A tryptophan sits on a helix of bacterial acylphosphatase, offering its broad ring to anything that docks there. This small enzyme is our target, and the site runs from that helix across the neighboring strands. The binder is an antibody Fv, a pair of heavy and light variable domains.

Target sequence: MTTAIHCLVRGQVQGVGYRAWCQGEAVTRGLSGWVRNRQSGDVETVLAGPSDIVNEMLAALWSGPAGASVSAVEGTPTEERPRGDFHVRPTV

Starting binder: VH: QVQLVQSGAEVKKPGASVKVSCKASGYTFTSYMIHWVRQAPGQGLEWMGRIIPSSGNTKYAPRLQDRVTMTRDTSTSTVYMELSSLRSEDTAVYYCARQNYEGTDYWGQGTTVTVSS VL: DVVMTQSPLSLPVTLGQPASISCKSSQSLVYMNGYASLNWFQQRPGQSPRRLIYWGSYRDSGVPDRFSGSGSGTDFTLKISRVEAEDVGVYYCMQDSRYPFTFGQGTRLEIK

Predicted starting complex, target first:
Amino acid sequence: MTTAIHCLVRGQVQGVGYRAWCQGEAVTRGLSGWVRNRQSGDVETVLAGPSDIVNEMLAALWSGPAGASVSAVEGTPTEERPRGDFHVRPTV
Amino acid sequence: QVQLVQSGAEVKKPGASVKVSCKASGYTFTSYMIHWVRQAPGQGLEWMGRIIPSSGNTKYAPRLQDRVTMTRDTSTSTVYMELSSLRSEDTAVYYCARQNYEGTDYWGQGTTVTVSS
Amino acid sequence: DVVMTQSPLSLPVTLGQPASISCKSSQSLVYMNGYASLNWFQQRPGQSPRRLIYWGSYRDSGVPDRFSGSGSGTDFTLKISRVEAEDVGVYYCMQDSRYPFTFGQGTRLEIK
């Protein structure tokens, strides 16, 4: 069963290696998608893959890397269907 | 079927500690966060915190963080919540609940903890 | 912390009549894509909470269509189009946007 979710991660989550950590965790799990910073201070990510693995990654996002202080992860379904890799995208 | 089965009722004196268990079955235990929520008699619901079973990482409600500890045992698919320095206001039903990306989708049956002198 | 405020706290209702419960949050719960981190739970006497509504307006599996959720921003409503005897219990709104997750005080629905 394949699931795709769009997430906003709030807190002290920029400048702490969040994007690189997120990419590494997603790649290790075989997930497709992307991660980027938003000018709001949030980290934005799309995760696609098997439902159990996407939920495991969601749980990981709530923890974050060392140095991050995550106060919220807001995940919802997305129609986006990323394929293949997991990318870091430019800040918007 | 997803099930969360909690340990039985407890009666404690003020100052003691209580440890409640929540055994999960019917799904991949390490893929989903487990939350603890309590409800004092005649009162509303209070979120206590959560644990990520794969890593053991925890986050606690600020009101409770100096008295609550959550742990898990992946070999038995069980999470634990321990509350120390019990007071009469800790008398409550304690629930575990699983979270997926939609929210808390399955709840345990509840464990009554009574704190009385 | 996000404060969740329900009204009314007590809701006596005649069988077959509509019921409406308000929930207000101290901060916006709406995502950029229009979904809300707002849930409604029903707790029947002696039972665990049961989720009725998630993302502000989506009915959970097995929830009768007489239950509906609406609202956006900070103002949310649970409606029961025609109250039935099995609807007796306490209804809670909850935000799961930010830690700590927080609940409204509960609305006790009773048949008068």

Every structure here is modeled rather than measured, so read each effect on binding as a prediction. Binder residues carry H: for the heavy chain or L: for the light chain, while target residues have no prefix. Numbering runs sequentially along each chain instead of following an antibody scheme.

At the start, the heavy chain mostly covers the helix from D52 to S63, and the light chain lies over the strands around H6, L8 and S71 to P77. The two meet at the tryptophan, W62. Each variant is built from the running best and compared with it.

## Variant 1: H:N100

Changing N to T at position H:100 may render the binder far less potent at binding the target than the starting design. The asparagine, in CDR-H3, only grazes N55 and L58, yet the threonine variant cannot be placed reliably on the target. Such light contacts do not explain so large a loss. One possibility is that asparagine supports the shape of the loop. The starting design remains the running best.

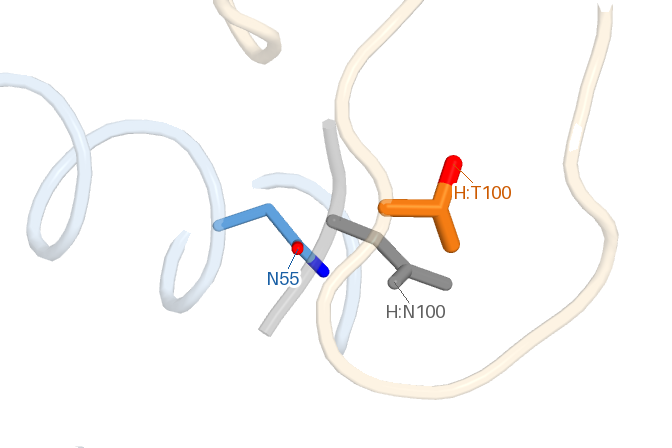
N to T at position H:100 beside N55, with the old side chain in gray, the new one in orange and the target in blue. Here and below, any dashes link polar atoms that lie close in one sampled model; the description keeps to bonds found in a majority of the models.

## Variant 2: H:M33

The binder is altered from M to Y at position H:33, and its predicted grip loosens sharply. This CDR-H1 methionine rests against A59 and W62, whereas tyrosine leaves the binding arrangement uncertain. A flexible side chain can mold itself to a helix, and a wide, rigid ring probably cannot fit the same space. Methionine stays.

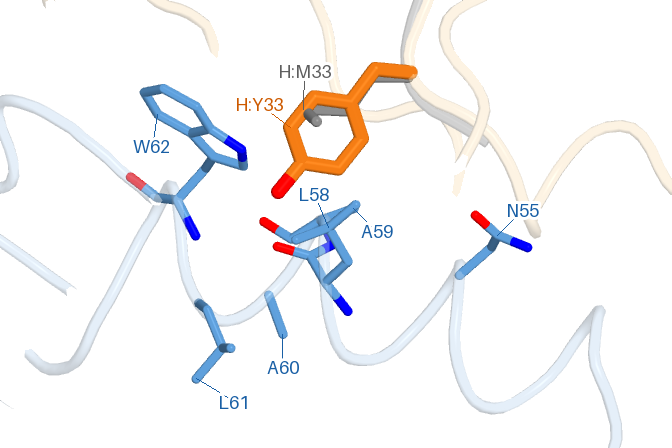
M to Y at position H:33, overlaid on the earlier design's pose, with target residues including L58, A59 and W62.

## Variant 3: H:I52

If we introduce I to L at position H:52, we can expect much looser binding. Isoleucine in CDR-H2 leans on A59, and with leucine no dependable docking emerges. The two side chains match in size and are similarly hydrophobic, which suggests that the trouble lies in leucine's particular fit. The mutation is dropped.

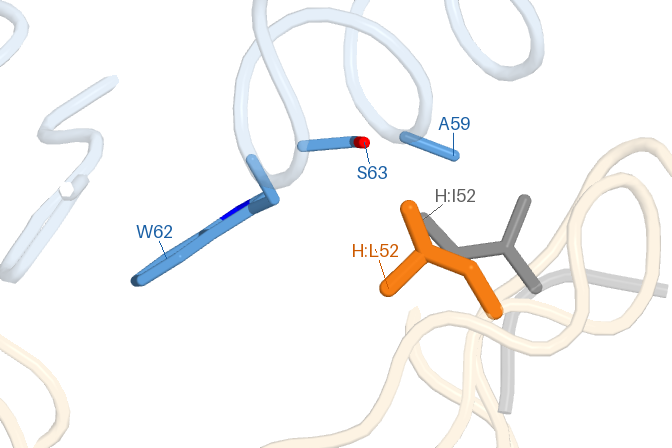
I to L at position H:52, near A59, W62 and S63.

## Variant 4: H:N100 and L:Y35

With N to L at position H:100 and Y to S at position L:35, predicted affinity comes out far behind the running best. The asparagine brushes the helix, while the CDR-L1 tyrosine lies against T76 and P77. The double mutant has no trustworthy bound structure, and this result alone cannot divide the blame. Neither mutation is kept.

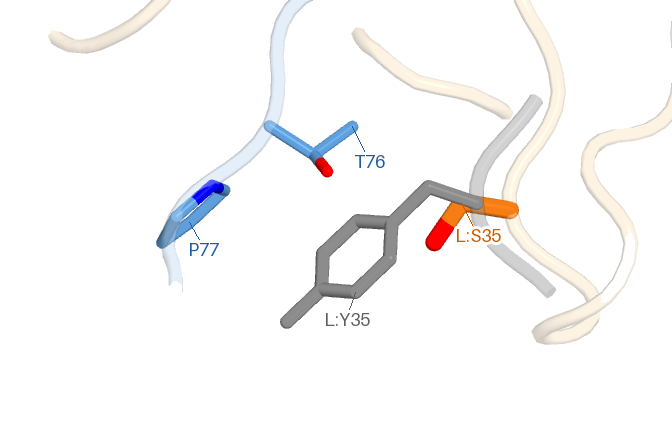
Y to S at position L:35, overlaid on the earlier design's pose beside T76 and P77.

## Variant 5: L:Y35

For Y to S at position L:35 alone, the model reports impaired binding. Where this variant sits is unclear, but serine is probably too short to cover T76 and P77 as the ring does. The loss is smaller than in variant 4, implying that leucine at H:100 does harm of its own. The starting design still leads.

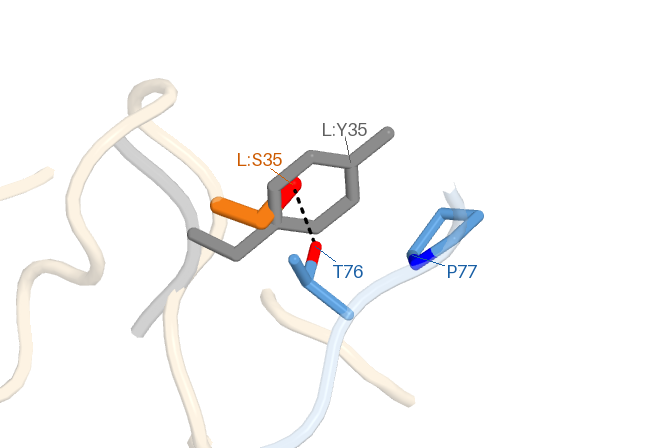
Y to S at position L:35, next to T76 and P77.

## Variant 6: L:Y99

Changing Y to E at position L:99 may make the binder far more potent than the running best. Both residues, in CDR-L3, touch W62 and form a backbone-to-backbone hydrogen bond with S71, so the contacts do not explain the gain. They do illustrate that a backbone bond can survive a drastic side-chain swap, and that a charged residue can still lie against a ring. This variant becomes the running best.

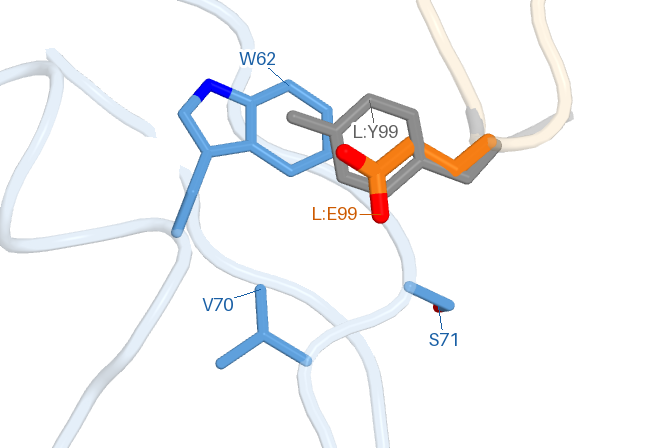
Y to E at position L:99, with W62, V70 and S71.

## Variant 7: L:Y35

The binder takes Y to F at position L:35, and its modeled grip stays about as it was. Phenylalanine covers T76 and P77 just as tyrosine does, and nearby L:Y31 picks up contacts with H6 and L8. Read alongside the serine result, this suggests that the ring matters and the hydroxyl is dispensable. With no clear gain, tyrosine stays.

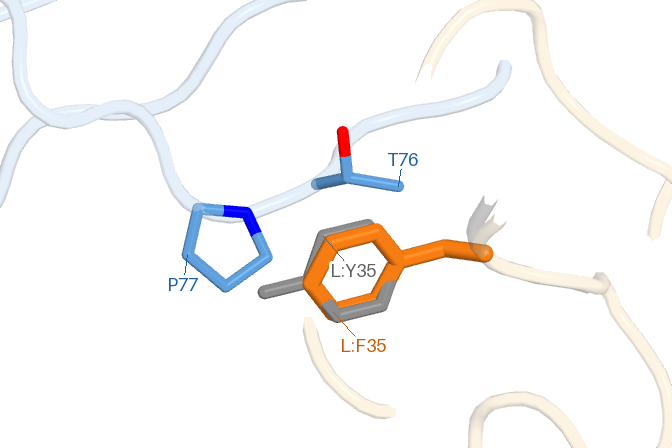
Y to F at position L:35, beside T76 and P77.

## Variant 8: H:T30

If we introduce T to S at position H:30, the prediction is steady binding. Either residue only skims E56, so threonine's extra methyl group seems to contribute little. Across the interface, L:Y31 gains a hydrogen bond to H6 and contact with L8, without an evident benefit. The running best is unchanged.

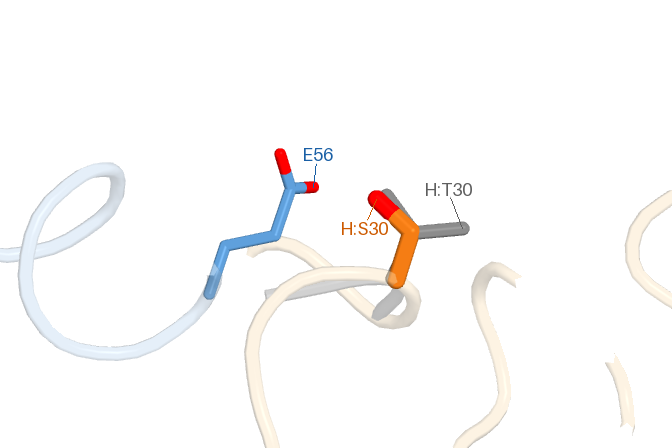
T to S at position H:30, near E56.

## Variant 9: H:Y32 and H:I52

The computed affinity of a variant with Y to R at position H:32 and I to P at position H:52 falls far behind the running best. The tyrosine hydrogen-bonds to D52 and nestles against D52 and N55, while the isoleucine meets A59. After both changes, the model finds no convincing placement.

Arginine might look like a natural partner for acidic D52, but it gives up the aromatic ring. Proline, meanwhile, restricts the backbone and may distort CDR-H2. Either could be responsible, and both are discarded.

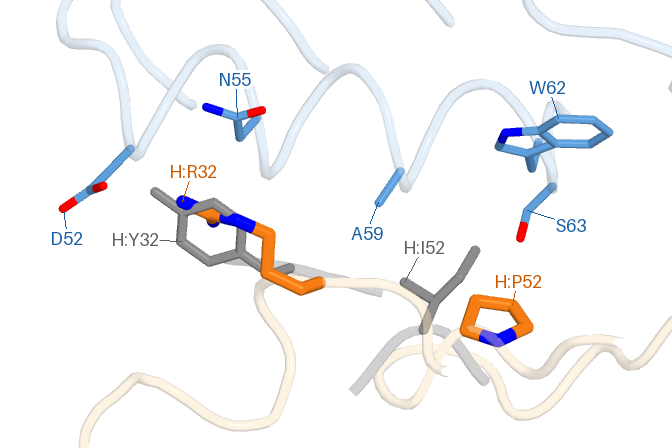
Y to R at position H:32 and I to P at position H:52, with D52, N55, A59, W62 and S63.

## Variant 10: L:S37

The model's verdict on S to F at position L:37 is improved binding. The small CDR-L1 serine hardly reaches E74, whereas phenylalanine lies along E74, G75 and T76. L:Y31 also gains contact with L8. Because glycine has no side chain, G75 plausibly leaves an open stretch of strand that a flat ring can cover. The mutation joins L:E99 in the running best.

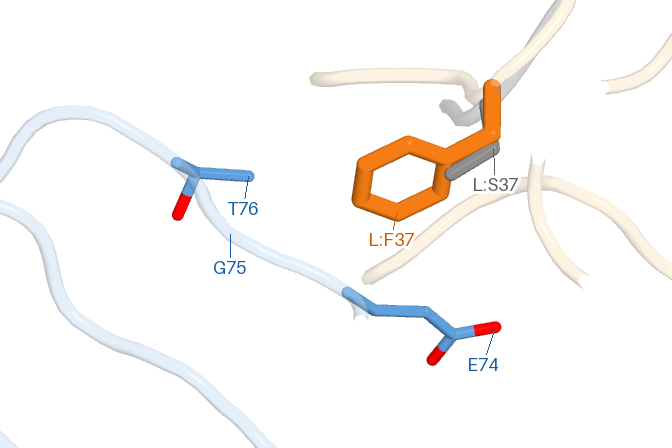
S to F at position L:37, alongside E74, G75 and T76.

## Variant 11: H:S54

Swapping S to K at position H:54 may render the binder more potent than the running best. Serine in CDR-H2 makes only glancing contact with E56, while the longer lysine settles against it. Extra reach and a positive charge beside an acidic residue are both likely to help. The lysine is carried forward.

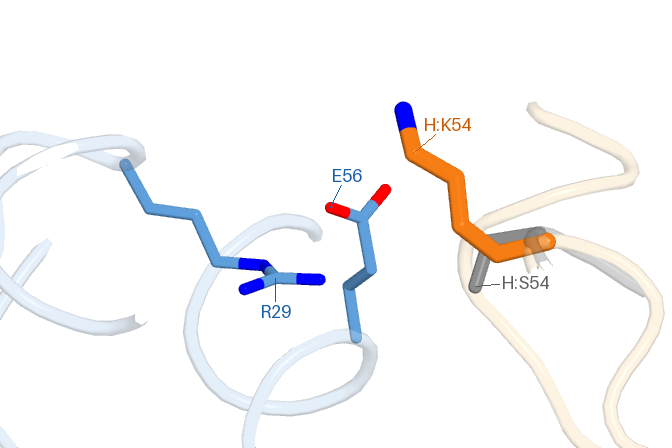
S to K at position H:54, with R29 and E56.

## Variant 12: H:Y32 and L:Y35

The binder is altered by Y to R at position H:32 and Y to R at position L:35, which greatly loosens its predicted grip. One ring is removed from D52 and N55, the other from T76 and P77, and the resulting complex is too uncertain to assign new contacts. Both variants containing H:R32 fare badly, but each carries a second mutation, so its own cost is unknown. Both tyrosines stay.

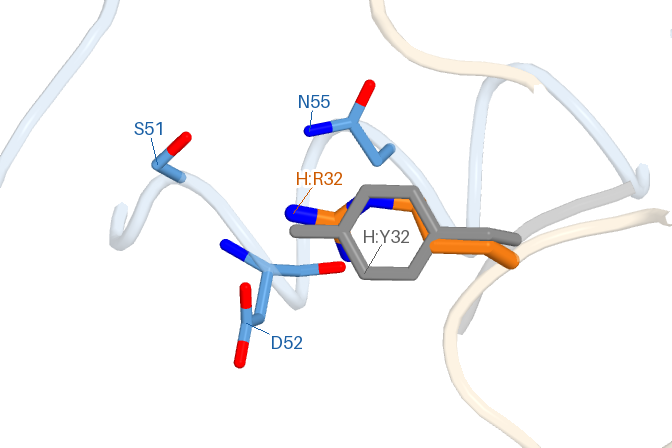
Y to R at position H:32, overlaid on the earlier design's pose near S51, D52 and N55.

## Variant 13: H:I52 and H:T104

If we introduce I to N at position H:52 together with T to I at position H:104, we see tighter binding in the model. Asparagine only brushes A59 and A60, where isoleucine sat against A59. Position H:104, in CDR-H3, has no consistent target contact before or after.

The contacts therefore offer no explanation, and neither mutation can take the credit alone. An effect on loop shape is possible. Both enter the running best.

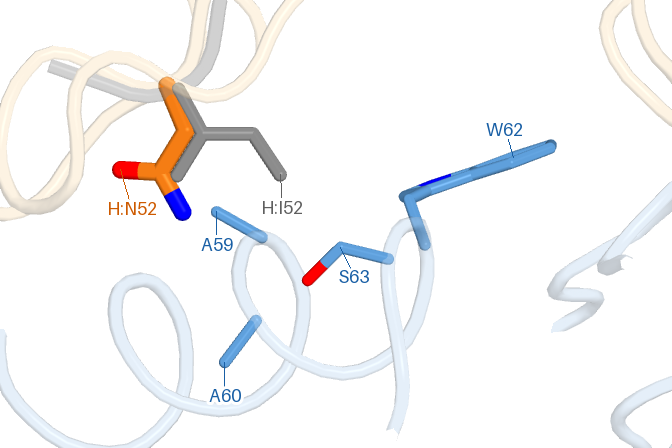
I to N at position H:52, near A59, A60, W62 and S63.

## Variant 14: L:Y31

The predicted affinity for Y to F at position L:31 comes out roughly even with the running best. By now this CDR-L1 tyrosine hydrogen-bonds to the backbones of H6, L8 and E74, and also to the H6 side chain. Phenylalanine loses those bonds but still touches H6, L8, E74 and T76. Interface hydrogen bonds often just replace bonds to water, which may be why these seem worth so little. Tyrosine is retained.

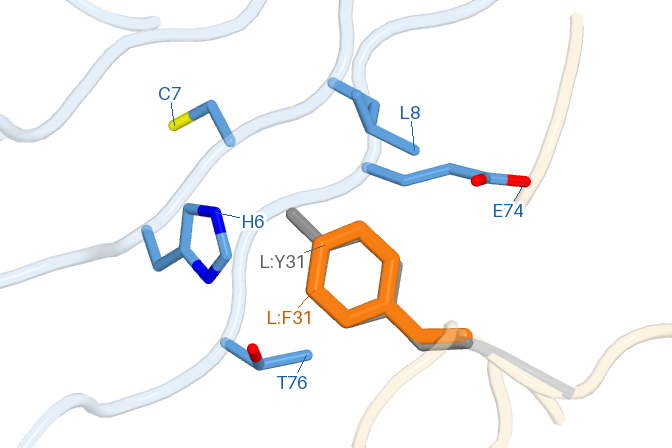
Y to F at position L:31, with H6, C7, L8, E74 and T76.

## Variant 15: L:F37

For F to D at position L:37, the model returns severely impaired binding. The ring's contact with E74, G75 and T76 disappears, and aspartate puts a negative charge close to E74. Lost packing and charge repulsion probably act together. A hydrogen bond gained between H:N57 and S63 does not make up the difference, and phenylalanine stays.

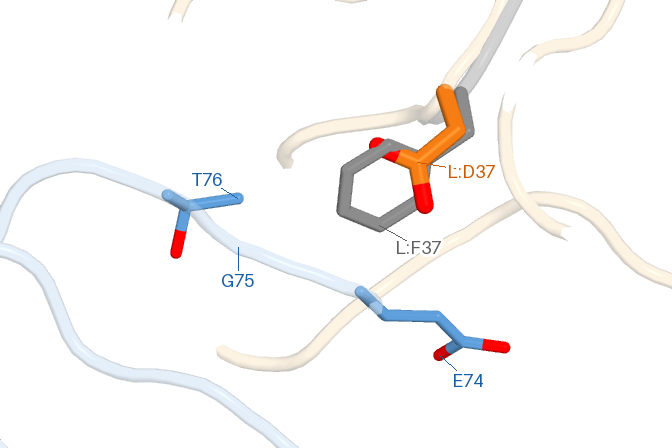
F to D at position L:37, beside E74, G75 and T76.

## Variant 16: H:S31 and L:Y31

Combining S to G at position H:31 with Y to G at position L:31 may leave the binder about as potent as the running best. On the heavy chain, glycine gives up contact with D52 but keeps the backbone hydrogen bond to E56. On the light chain, the tyrosine's whole network shrinks to a faint touch on E74, and L:S97 stops packing against that residue too.

Neighbors may compensate: L:M32 now reaches R38, and L:N33 both touches and hydrogen-bonds to H6. At least in this pairing, a heavily connected residue appears replaceable. Neither glycine is adopted.

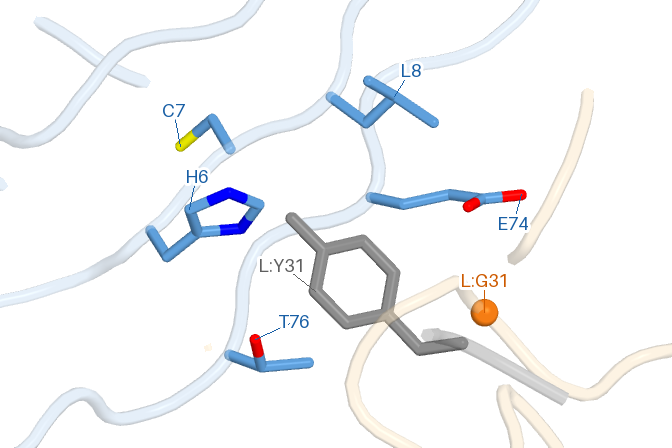
Y to G at position L:31, with H6, C7, L8, E74 and T76.

## Variant 17: H:N52 and L:E99

The binder is altered by N to I at position H:52 and E to Y at position L:99, restoring two starting residues, and its computed grip loosens. Isoleucine rests on A59 again, while tyrosine keeps the same W62 and S71 contacts as glutamate. Elsewhere, H:N57 gains a hydrogen bond to S63 and L:S97 loses its packing against E74.

These small shifts give no clear cause. The direction agrees with variant 6, so losing L:E99 could account for it, leaving the separate value of H:N52 unsettled. The running best stands.

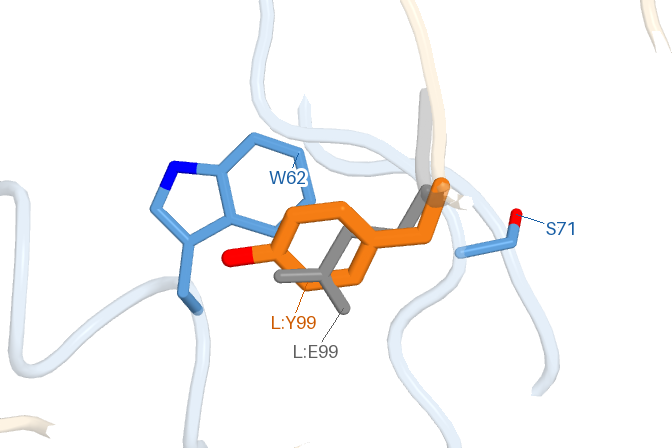
E to Y at position L:99, beside W62 and S71.

## The overall best

Variant 13 finishes on top, with far better predicted binding than the start and a confidently modeled interface. Its light chain carries S to F at position L:37 and Y to E at position L:99. Its heavy chain carries I to N at position H:52, S to K at position H:54 and T to I at position H:104.

Final binder: VH: QVQLVQSGAEVKKPGASVKVSCKASGYTFTSYMIHWVRQAPGQGLEWMGRINPKSGNTKYAPRLQDRVTMTRDTSTSTVYMELSSLRSEDTAVYYCARQNYEGIDYWGQGTTVTVSS VL: DVVMTQSPLSLPVTLGQPASISCKSSQSLVYMNGYAFLNWFQQRPGQSPRRLIYWGSYRDSGVPDRFSGSGSGTDFTLKISRVEAEDVGVYYCMQDSREPFTFGQGTRLEIK

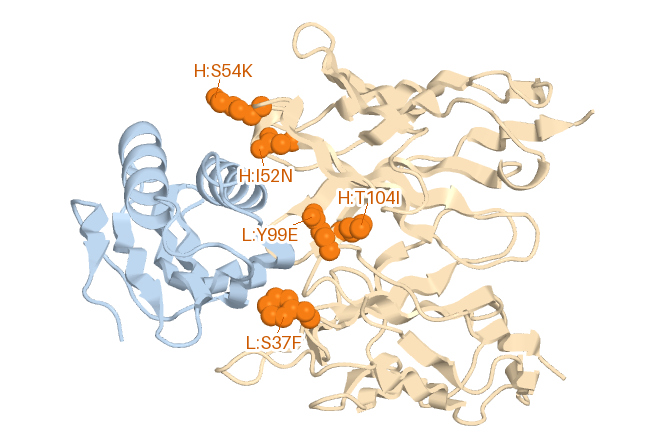
The whole final complex, with the target in pale blue, the binder in pale orange and the side chains that differ from the start as orange spheres.

## What this target wants

Along the strands, the predictions favor aromatic rings: phenylalanine at L:37 over E74 to T76, and tyrosine or phenylalanine at L:35 over T76 and P77. E74 also takes a hydrogen bond from L:S97 and forms a salt bridge with L:R98 in the final model. L:31 is more forgiving than its many contacts suggest.

On the helix, the favored design surrounds W62 with H:M33, L:F101 and L:E99, where glutamate is strongly preferred to tyrosine for reasons the contacts do not reveal. The acidic residues get complementary partners, with H:K54 forming a salt bridge to E56, and H:T28 and H:Y32 hydrogen-bonding to D52. The predictions also favor keeping asparagine at H:100 and taking H:N52 and H:I104 as a pair, although all three make little or no contact with the target.

For predicted affinity, the things to avoid are an acidic residue at L:37 next to E74, a side chain as small as serine at L:35, a bulky tyrosine at H:33, leucine at H:52, and threonine or leucine at H:100. Arginine at H:32 or L:35 and proline at H:52 are also suspect, though the evidence against them comes only from paired mutations.